A phenylalanine on a helix near the C-terminus lay at the center of the site examined here on a Paenibacillaceae guanylate kinase. Around it were hydrophobic side chains, several charged residues and the edge of a strand. An 88-residue minibinder was varied against this surface, and each mutant was built from and compared with the best design so far, called the template. All structures and binding outcomes were computed rather than measured, and may be mistaken.

Target sequence: MSFSIVVFQGPSASGKSTLQARLGVPKIVTWTSRQPRAGEQDGVDYHFATREQIELMFRQGLMLEMSEYRNNLYGTSISSIEDAGKDGQVRSTVMDAPGAKLVKDKWGDRVLLIGVLADREQLAKRLFDRKVSIAEQEQRLLSYDQEKSALSACDLIIHNSEGQLRTAEKVIDFIREGITHATRP

Starting binder sequence: MSKLEEFEAFAEEYIEALERQGSPLLAFLVDTNLHRLEKAAERGELSEEAIRSIVSDLQAALDQMVPKTESEKETYESIGRRYFLPPQ

In silico complex, binder last:
């Protein structure tokens, strides 16, 4: 088995986080400037840092990617990726298409890149059912065609539209079993 | 020779070929399926129907692959034909 990290990418509401959770491997630990929530632990859920510390890491070239959401910084360090698999455990993360491409280009076969896709209309319905405002639904789906096109760079594309959910779960369960077998002590 | 033994010999040859050609994802998927078949055999649960079901899961995973080269595409398609068609 060549890979030590699984990266999920795909459009908003495609099921990336659900399939990541079903894969059942630990996540990589990324960085955030938001305060920990109840039950979150530094070095487990995130590396919790100040905005200034994360910005410094970015200027020093230690951040692979950095984004801002609701006045907080979020970033993946190069060391978070490089340290994946050193303990004999496969790790996973969710990334947007530019981040996923950068990681796949830099680390090659150490990365299993999984795209998750569903029909645009079904993504809109999922966002509506989650009470996402109509304006935000439209914003999140503006990039659908670009995100779908970017999936050609993936190693796998899991189709997760209604009627495909059972097959998508079977594929993840298959990969999970393979990881478990390949990482047995 | 049983169907399982024929499958194992085929799978091992393909895993080695895929690793030499730089197709480690295909090798991982095939090896995973081989492990699942061996596990079922150890439990005395391997029937012709069980083999088809386990190999169908491999097919589902292969169908999600994005081949990186024409050689990978040809190999993926050959695996599908060998696994999911009757012998001869």

## Mutant 1: F28K and K68Y

In binder helix 2, Phe28 packed against target Met1, Phe3, Ile175, Gly178 and Ile179, while binder loop residue Lys68 formed a salt bridge with target Asp155. Introducing F28K and K68Y greatly lowered the predicted affinity. Lys28 only grazed target Met1, Tyr68 found no lasting partner, and the binder shifted position. A charged side chain probably suited this hydrophobic patch poorly, although the lost salt bridge may also have mattered.

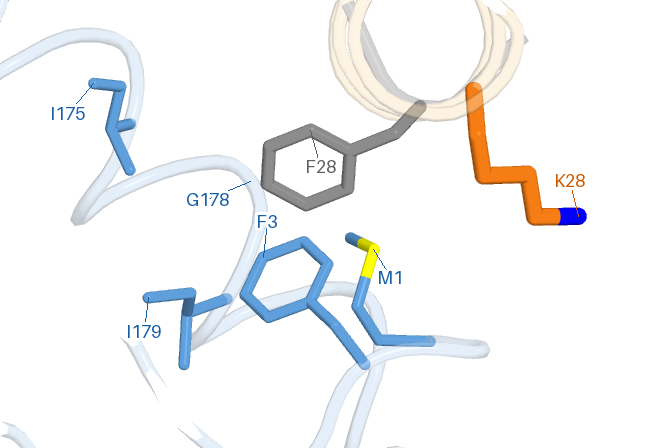
F28K is shown with the old side chain in gray, the new one in orange, and target Met1, Phe3, Ile175, Gly178 and Ile179 in blue. Each close-up shows one of several predicted models, with close polar atoms joined by dashes; some don't hold up in repeat predictions, and the text doesn't count them.

## Mutant 2: L29E and H35F

The swaps L29E and H35F were made in binder helix 2, where Leu29 lay against target Phe174 and His35 packed and hydrogen-bonded with target His181. The computed outcome was a steep decline in binding. Both new side chains kept their packing partners, but Phe35 could not make the hydrogen bond, and binder Gln64 lost its bond to the backbone of target His159. Shielding a carboxylate from water beside an aromatic ring may have added to the cost.

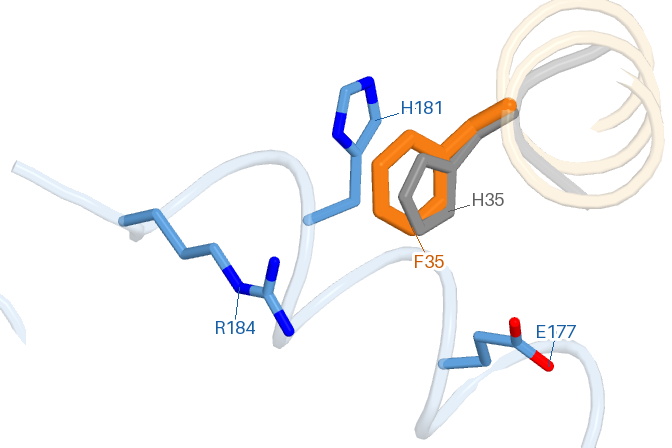
H35F is shown with target Glu177, His181 and Arg184.

## Mutant 3: L29A and K39P

L29A shortened the binder leucine beside target Phe174, and K39P replaced a helix 2 lysine paired with target Glu177. The modelled affinity appeared far lower than the template's. Ala29 scarcely reached the target ring, and Pro39 held no steady contact. Lost packing, the missing salt bridge and proline's tendency to disrupt helices were all plausible causes.

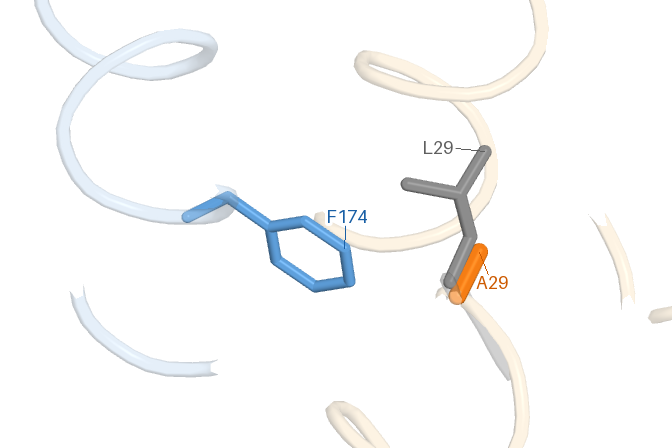
L29A is shown beside target Phe174.

## Mutant 4: T32M and A61H

Binder Thr32 in helix 2 rested on target Phe174 and Gly178, and binder Ala61 in helix 3 met the same phenylalanine. Swapping in T32M and A61H was predicted to leave a much weaker binder. Met32 now contacted target His181, and His61 contacted target Val171. The binder moved, drawing its Phe28 away from target Ile175 and Ile179. One or both new side chains were probably too large for such a close approach.

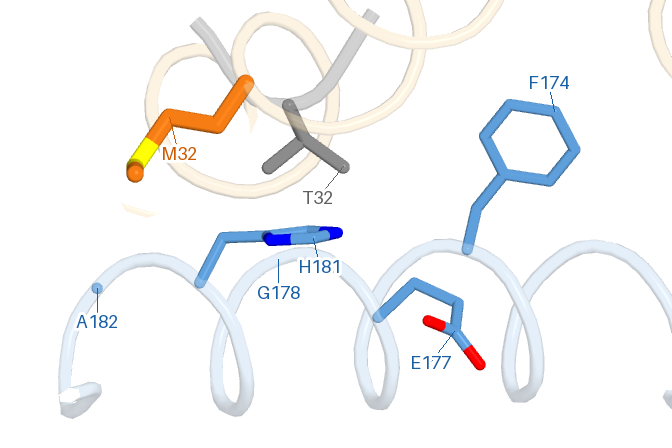
T32M is shown among target Phe174, Glu177, Gly178 and His181.

## Mutant 5: D57P and K68Q

D57P and K68Q removed charges from binder Asp57 in helix 3, which paired with target Lys170 and touched Phe174, and from binder Lys68, which paired with target Asp155. In simulations, this mutant bound far less favorably than the template. Pro57 only brushed target Lys170, and Gln68 made no persistent contact. Losing the salt bridges likely contributed, as might strain from a proline within the helix.

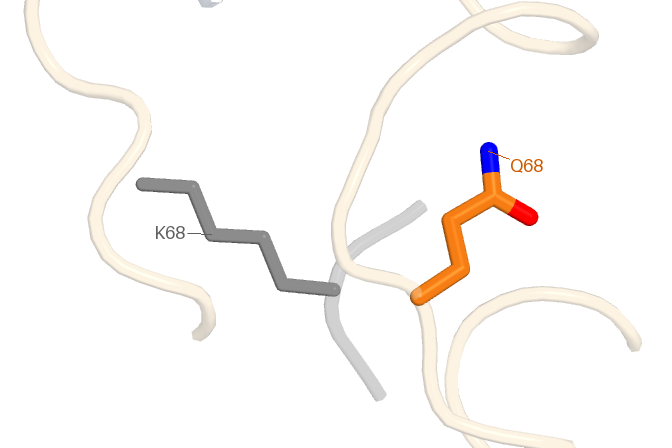
K68Q is shown with the old binder laid onto the new pose and no target residue near enough to draw.

## Mutant 6: L29A and L58I

L29A and L58I altered leucines that reached target Phe174 from binder helices 2 and 3. Predicted binding trailed that of the template by a wide margin. Both replacements still touched the ring, but binder Asp57 no longer did, and binder Leu25 and Lys39 parted from target Leu156 and Glu177, respectively. Together with mutant 3, this suggested that alanine was too small for position 29, though neither mutant tested it alone.

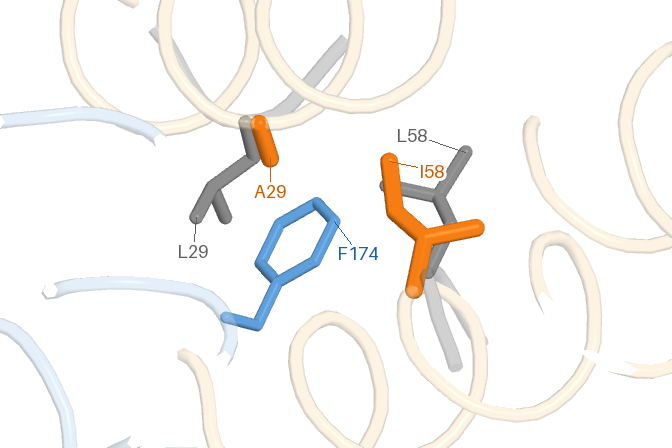
L29A and L58I are shown with target Phe174.

## Mutant 7: H35R and V66I

Binder His35 hydrogen-bonded to target His181, while binder loop residue Val66 lay along target Cys154 through Ile157 and made a backbone hydrogen bond to Asp155. Introducing H35R and V66I lowered the expected affinity. Arg35 touched target His181 without a hydrogen bond, and Ile66 kept the backbone bond while trading target Leu156 for Ser152. Binder Lys39 left target Glu177 and approached the like charge of target Arg184. The poorer polar contacts along helix 2 offered a possible explanation.

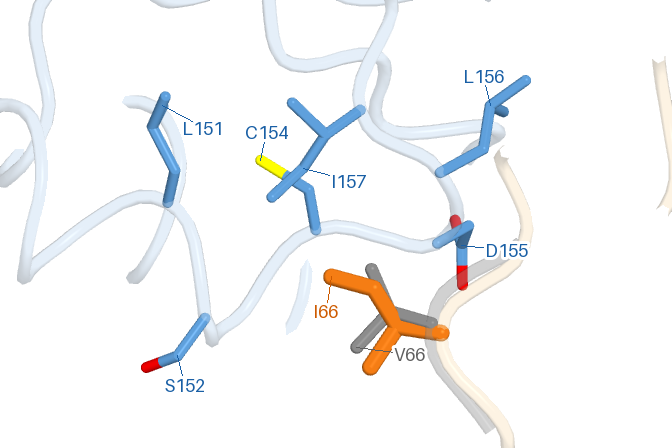
V66I is shown with target Ser152, Cys154, Asp155, Leu156 and Ile157.

## Mutant 8: P24A and L29S

P24A and L29S were made in binder helix 2, at residues that touched target Ser2 and Phe174, respectively. The result was a large predicted decline in binding. Ala24 barely reached its partner, and although Ser29 still met target Phe174, binder Arg36 and Asp57 lost contact with that ring. A small polar residue was probably a poor substitute for leucine's hydrophobic surface, but the proline's share could not be separated.

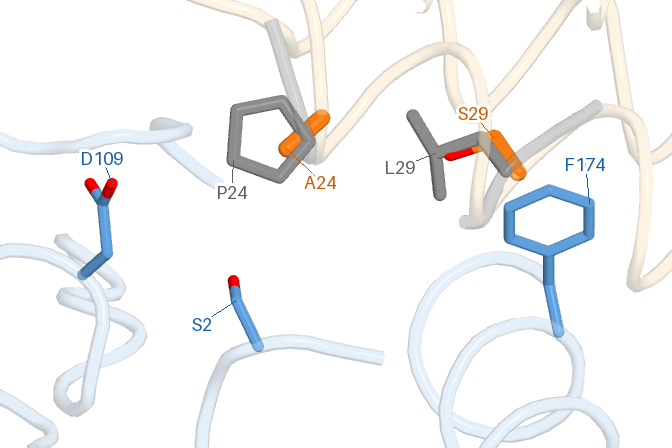
P24A and L29S are shown with target Ser2, Asp109 and Phe174.

## Mutant 9: D31T and L58R

D31T changed a binder helix 2 aspartate that just reached target His181, and L58R changed a leucine resting on target Phe174. The computed affinity appeared lower than the template's. Thr31 had no stable contact, while Arg58 stayed against the ring. Binder Lys39 lost its salt bridge to target Glu177, and binder Gln64 lost its hydrogen bond to target His159. Arginine's length or positive charge may have unsettled the interface.

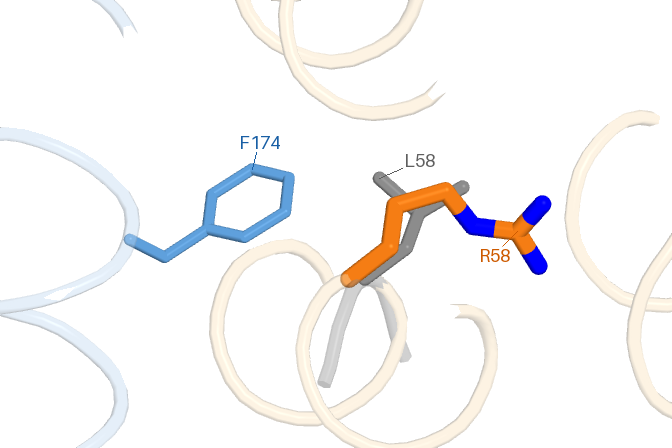
L58R is shown next to target Phe174.

## Mutant 10: P24Y and N33F

In binder helix 2, Pro24 touched target Ser2 and Asn33 touched target Phe174. Swapping in P24Y and N33F was predicted to give a stronger binder, and this mutant became the template. Tyr24 retained target Ser2 and extended to Asp109, whereas Phe33 only skimmed target Phe174. The tyrosine's longer reach may have helped, as may the removal of asparagine, a weak helix former.

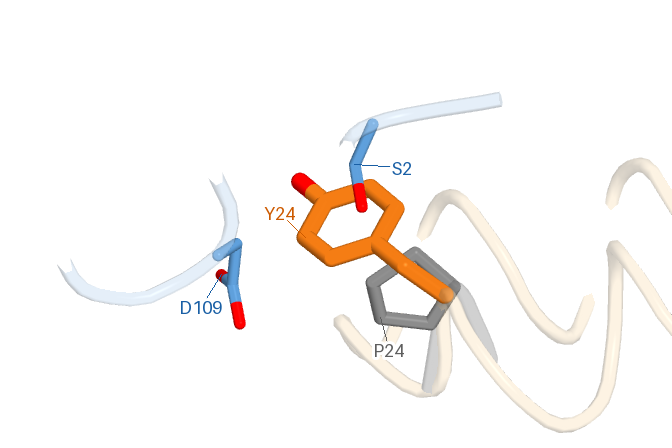
P24Y is shown with target Ser2 and Asp109.

## Mutant 11: Q64D and V66I

Q64D and V66I altered the binder segment running along the target strand. Gln64 in helix 3 hydrogen-bonded to the backbones of target Ile157 and His159 and touched Val171, while binder Val66 covered target Cys154 through Ile157. In simulations, the mutant bound about as favorably as the template, which was retained. Asp64 packed against target Leu156 and Ile157, and Ile66 again reached target Ser152. The backbone-to-backbone bonds with target Ile157 and Asp155 survived, which may explain the tolerance.

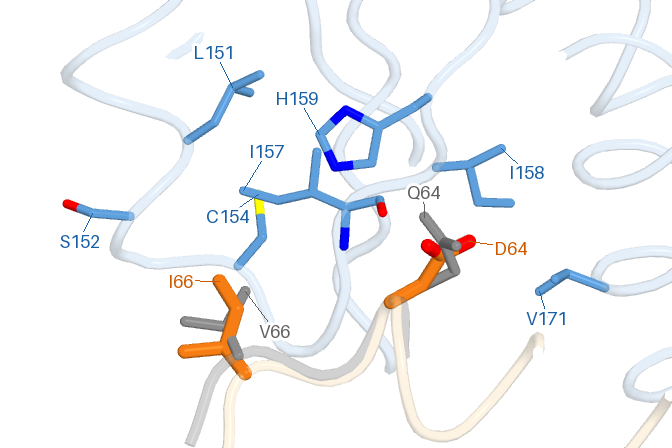
Q64D and V66I are shown with target Ser152, Cys154, Ile157, His159 and Val171.

## Mutant 12: F28K and D57F

Binder Phe28 occupied the hydrophobic patch around target Phe3 and Ile175, and binder Asp57 paired with target Lys170. Introducing F28K and D57F sharply lowered the predicted affinity. No reliable bound arrangement emerged, so new contacts could not be assigned. Placing a charge in the patch while removing a salt bridge was a plausible cause.

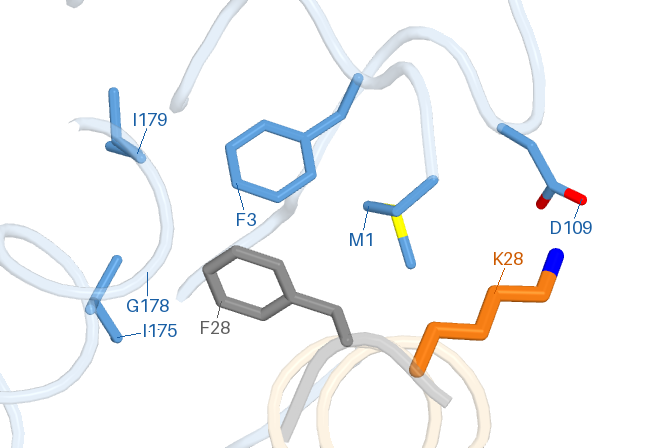
F28K is shown with target Met1, Phe3, Asp109, Ile175, Gly178 and Ile179.

## Mutant 13: F28M and F33L

F28M and F33L replaced the binder phenylalanine in that patch and the one that skimmed target Phe174. The modelled outcome was a decline in binding. Met28 kept target Met1, Phe3, Ile175 and Gly178 but missed Ile179, and Leu33 remained marginal. Flexible methionine probably filled the patch less completely than the ring, although the swap at position 33 could have contributed.

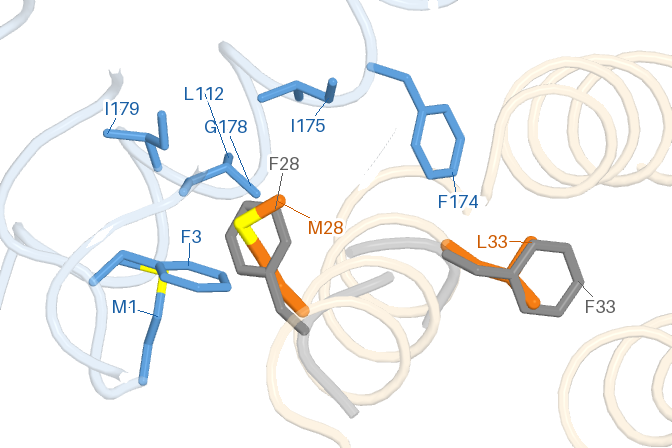
F28M and F33L are shown with target Met1, Phe3, Phe174, Ile175 and Ile179.

## Mutant 14: F28Y and D31Y

F28Y added a hydroxyl to the binder ring in the hydrophobic patch, and D31Y enlarged a residue that had hardly reached target His181. The predicted affinity appeared far below the template's. Tyr28 hydrogen-bonded to the backbones of target Ile175 and Ile179 but lost its packing on the latter, and Tyr31 packed and hydrogen-bonded with target His181. Binder Gln64 lost its bond to target His159. The contacts did not readily explain so large a drop, though burying a hydroxyl may have cost more than the new bonds returned.

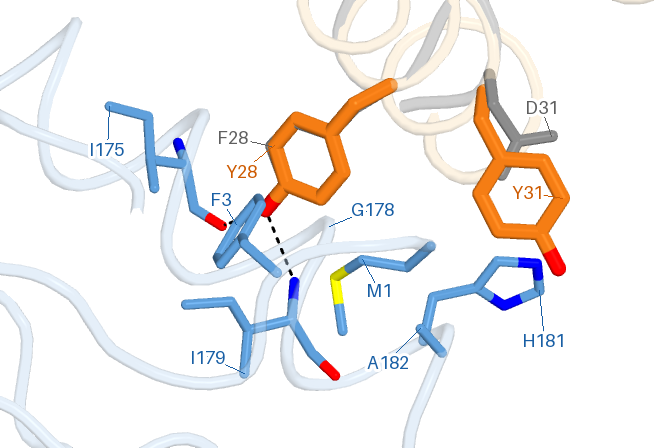
F28Y and D31Y are shown with target Met1, Phe3, Ile175, Ile179 and His181.

## Mutant 15: L29M and L58E

Binder Leu29 and Leu58 both lay against target Phe174. Swapping in L29M and L58E was computed to strengthen binding, and this mutant became the template. Met29 spanned target Phe174 and Leu156, and Glu58 stayed on the ring. Binder Asp57 lost its contact with target Phe174, and binder Gln64 its bond to target His159. Methionine's reach toward the strand may have helped, as might a negative charge in the neighborhood of target Lys170, although Glu58 formed no salt bridge with the target.

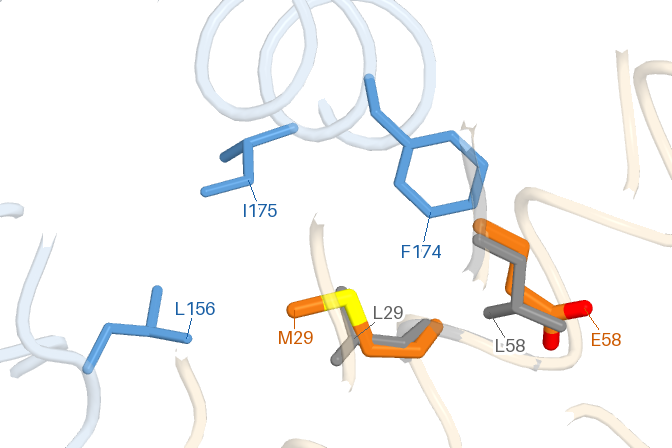
L29M and L58E are shown with target Leu156, Phe174 and Ile175.

## Final design and site preferences

The best design carried P24Y, L29M, N33F and L58E. It had a confidently modelled interface and was predicted to bind far better than the starting binder.

Final binder sequence: MSKLEEFEAFAEEYIEALERQGSYLLAFMVDTFLHRLEKAAERGELSEEAIRSIVSDEQAALDQMVPKTESEKETYESIGRRYFLPPQ

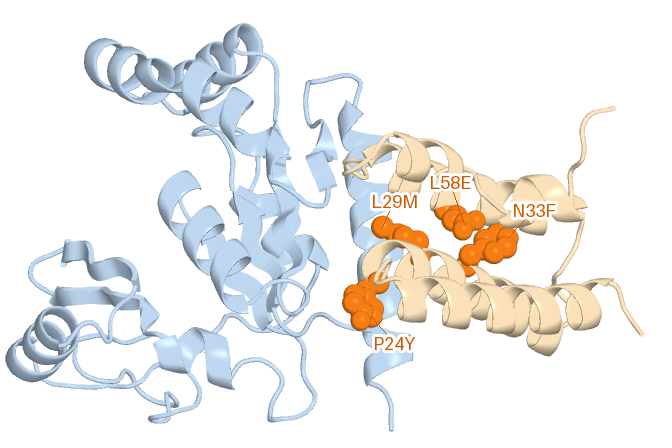
The final complex is shown with the target in pale blue, the binder in pale orange and the side chains that differ from the start as orange spheres.

Because every mutant paired its swaps, preferences at single positions remained inferences. At the core, the predictions favored phenylalanine at binder position 28 for the patch around target Phe3, Ile175 and Ile179, and a long hydrophobic side chain at position 29 against target Phe174 and Leu156. Compact residues suited binder positions 32 and 61, while position 58 accepted glutamate. Binder Leu25, which was never varied, covered target Leu112 and Leu156.

At the rim, the favored design placed binder Tyr24 by target Ser2 and Asp109, binder His35 on target His181, and binder Arg36 and Asp57 opposite target Glu177 and Lys170. Binder positions 64 and 66 supplied backbone hydrogen bonds along the target strand and tolerated some side-chain change. The predictions disfavored designs with lysine, tyrosine or, less severely, methionine at binder position 28, small or charged residues at 29, added bulk at 32 and 61, arginine at 35 or 58, or proline in place of the helical residues at 39 and 57.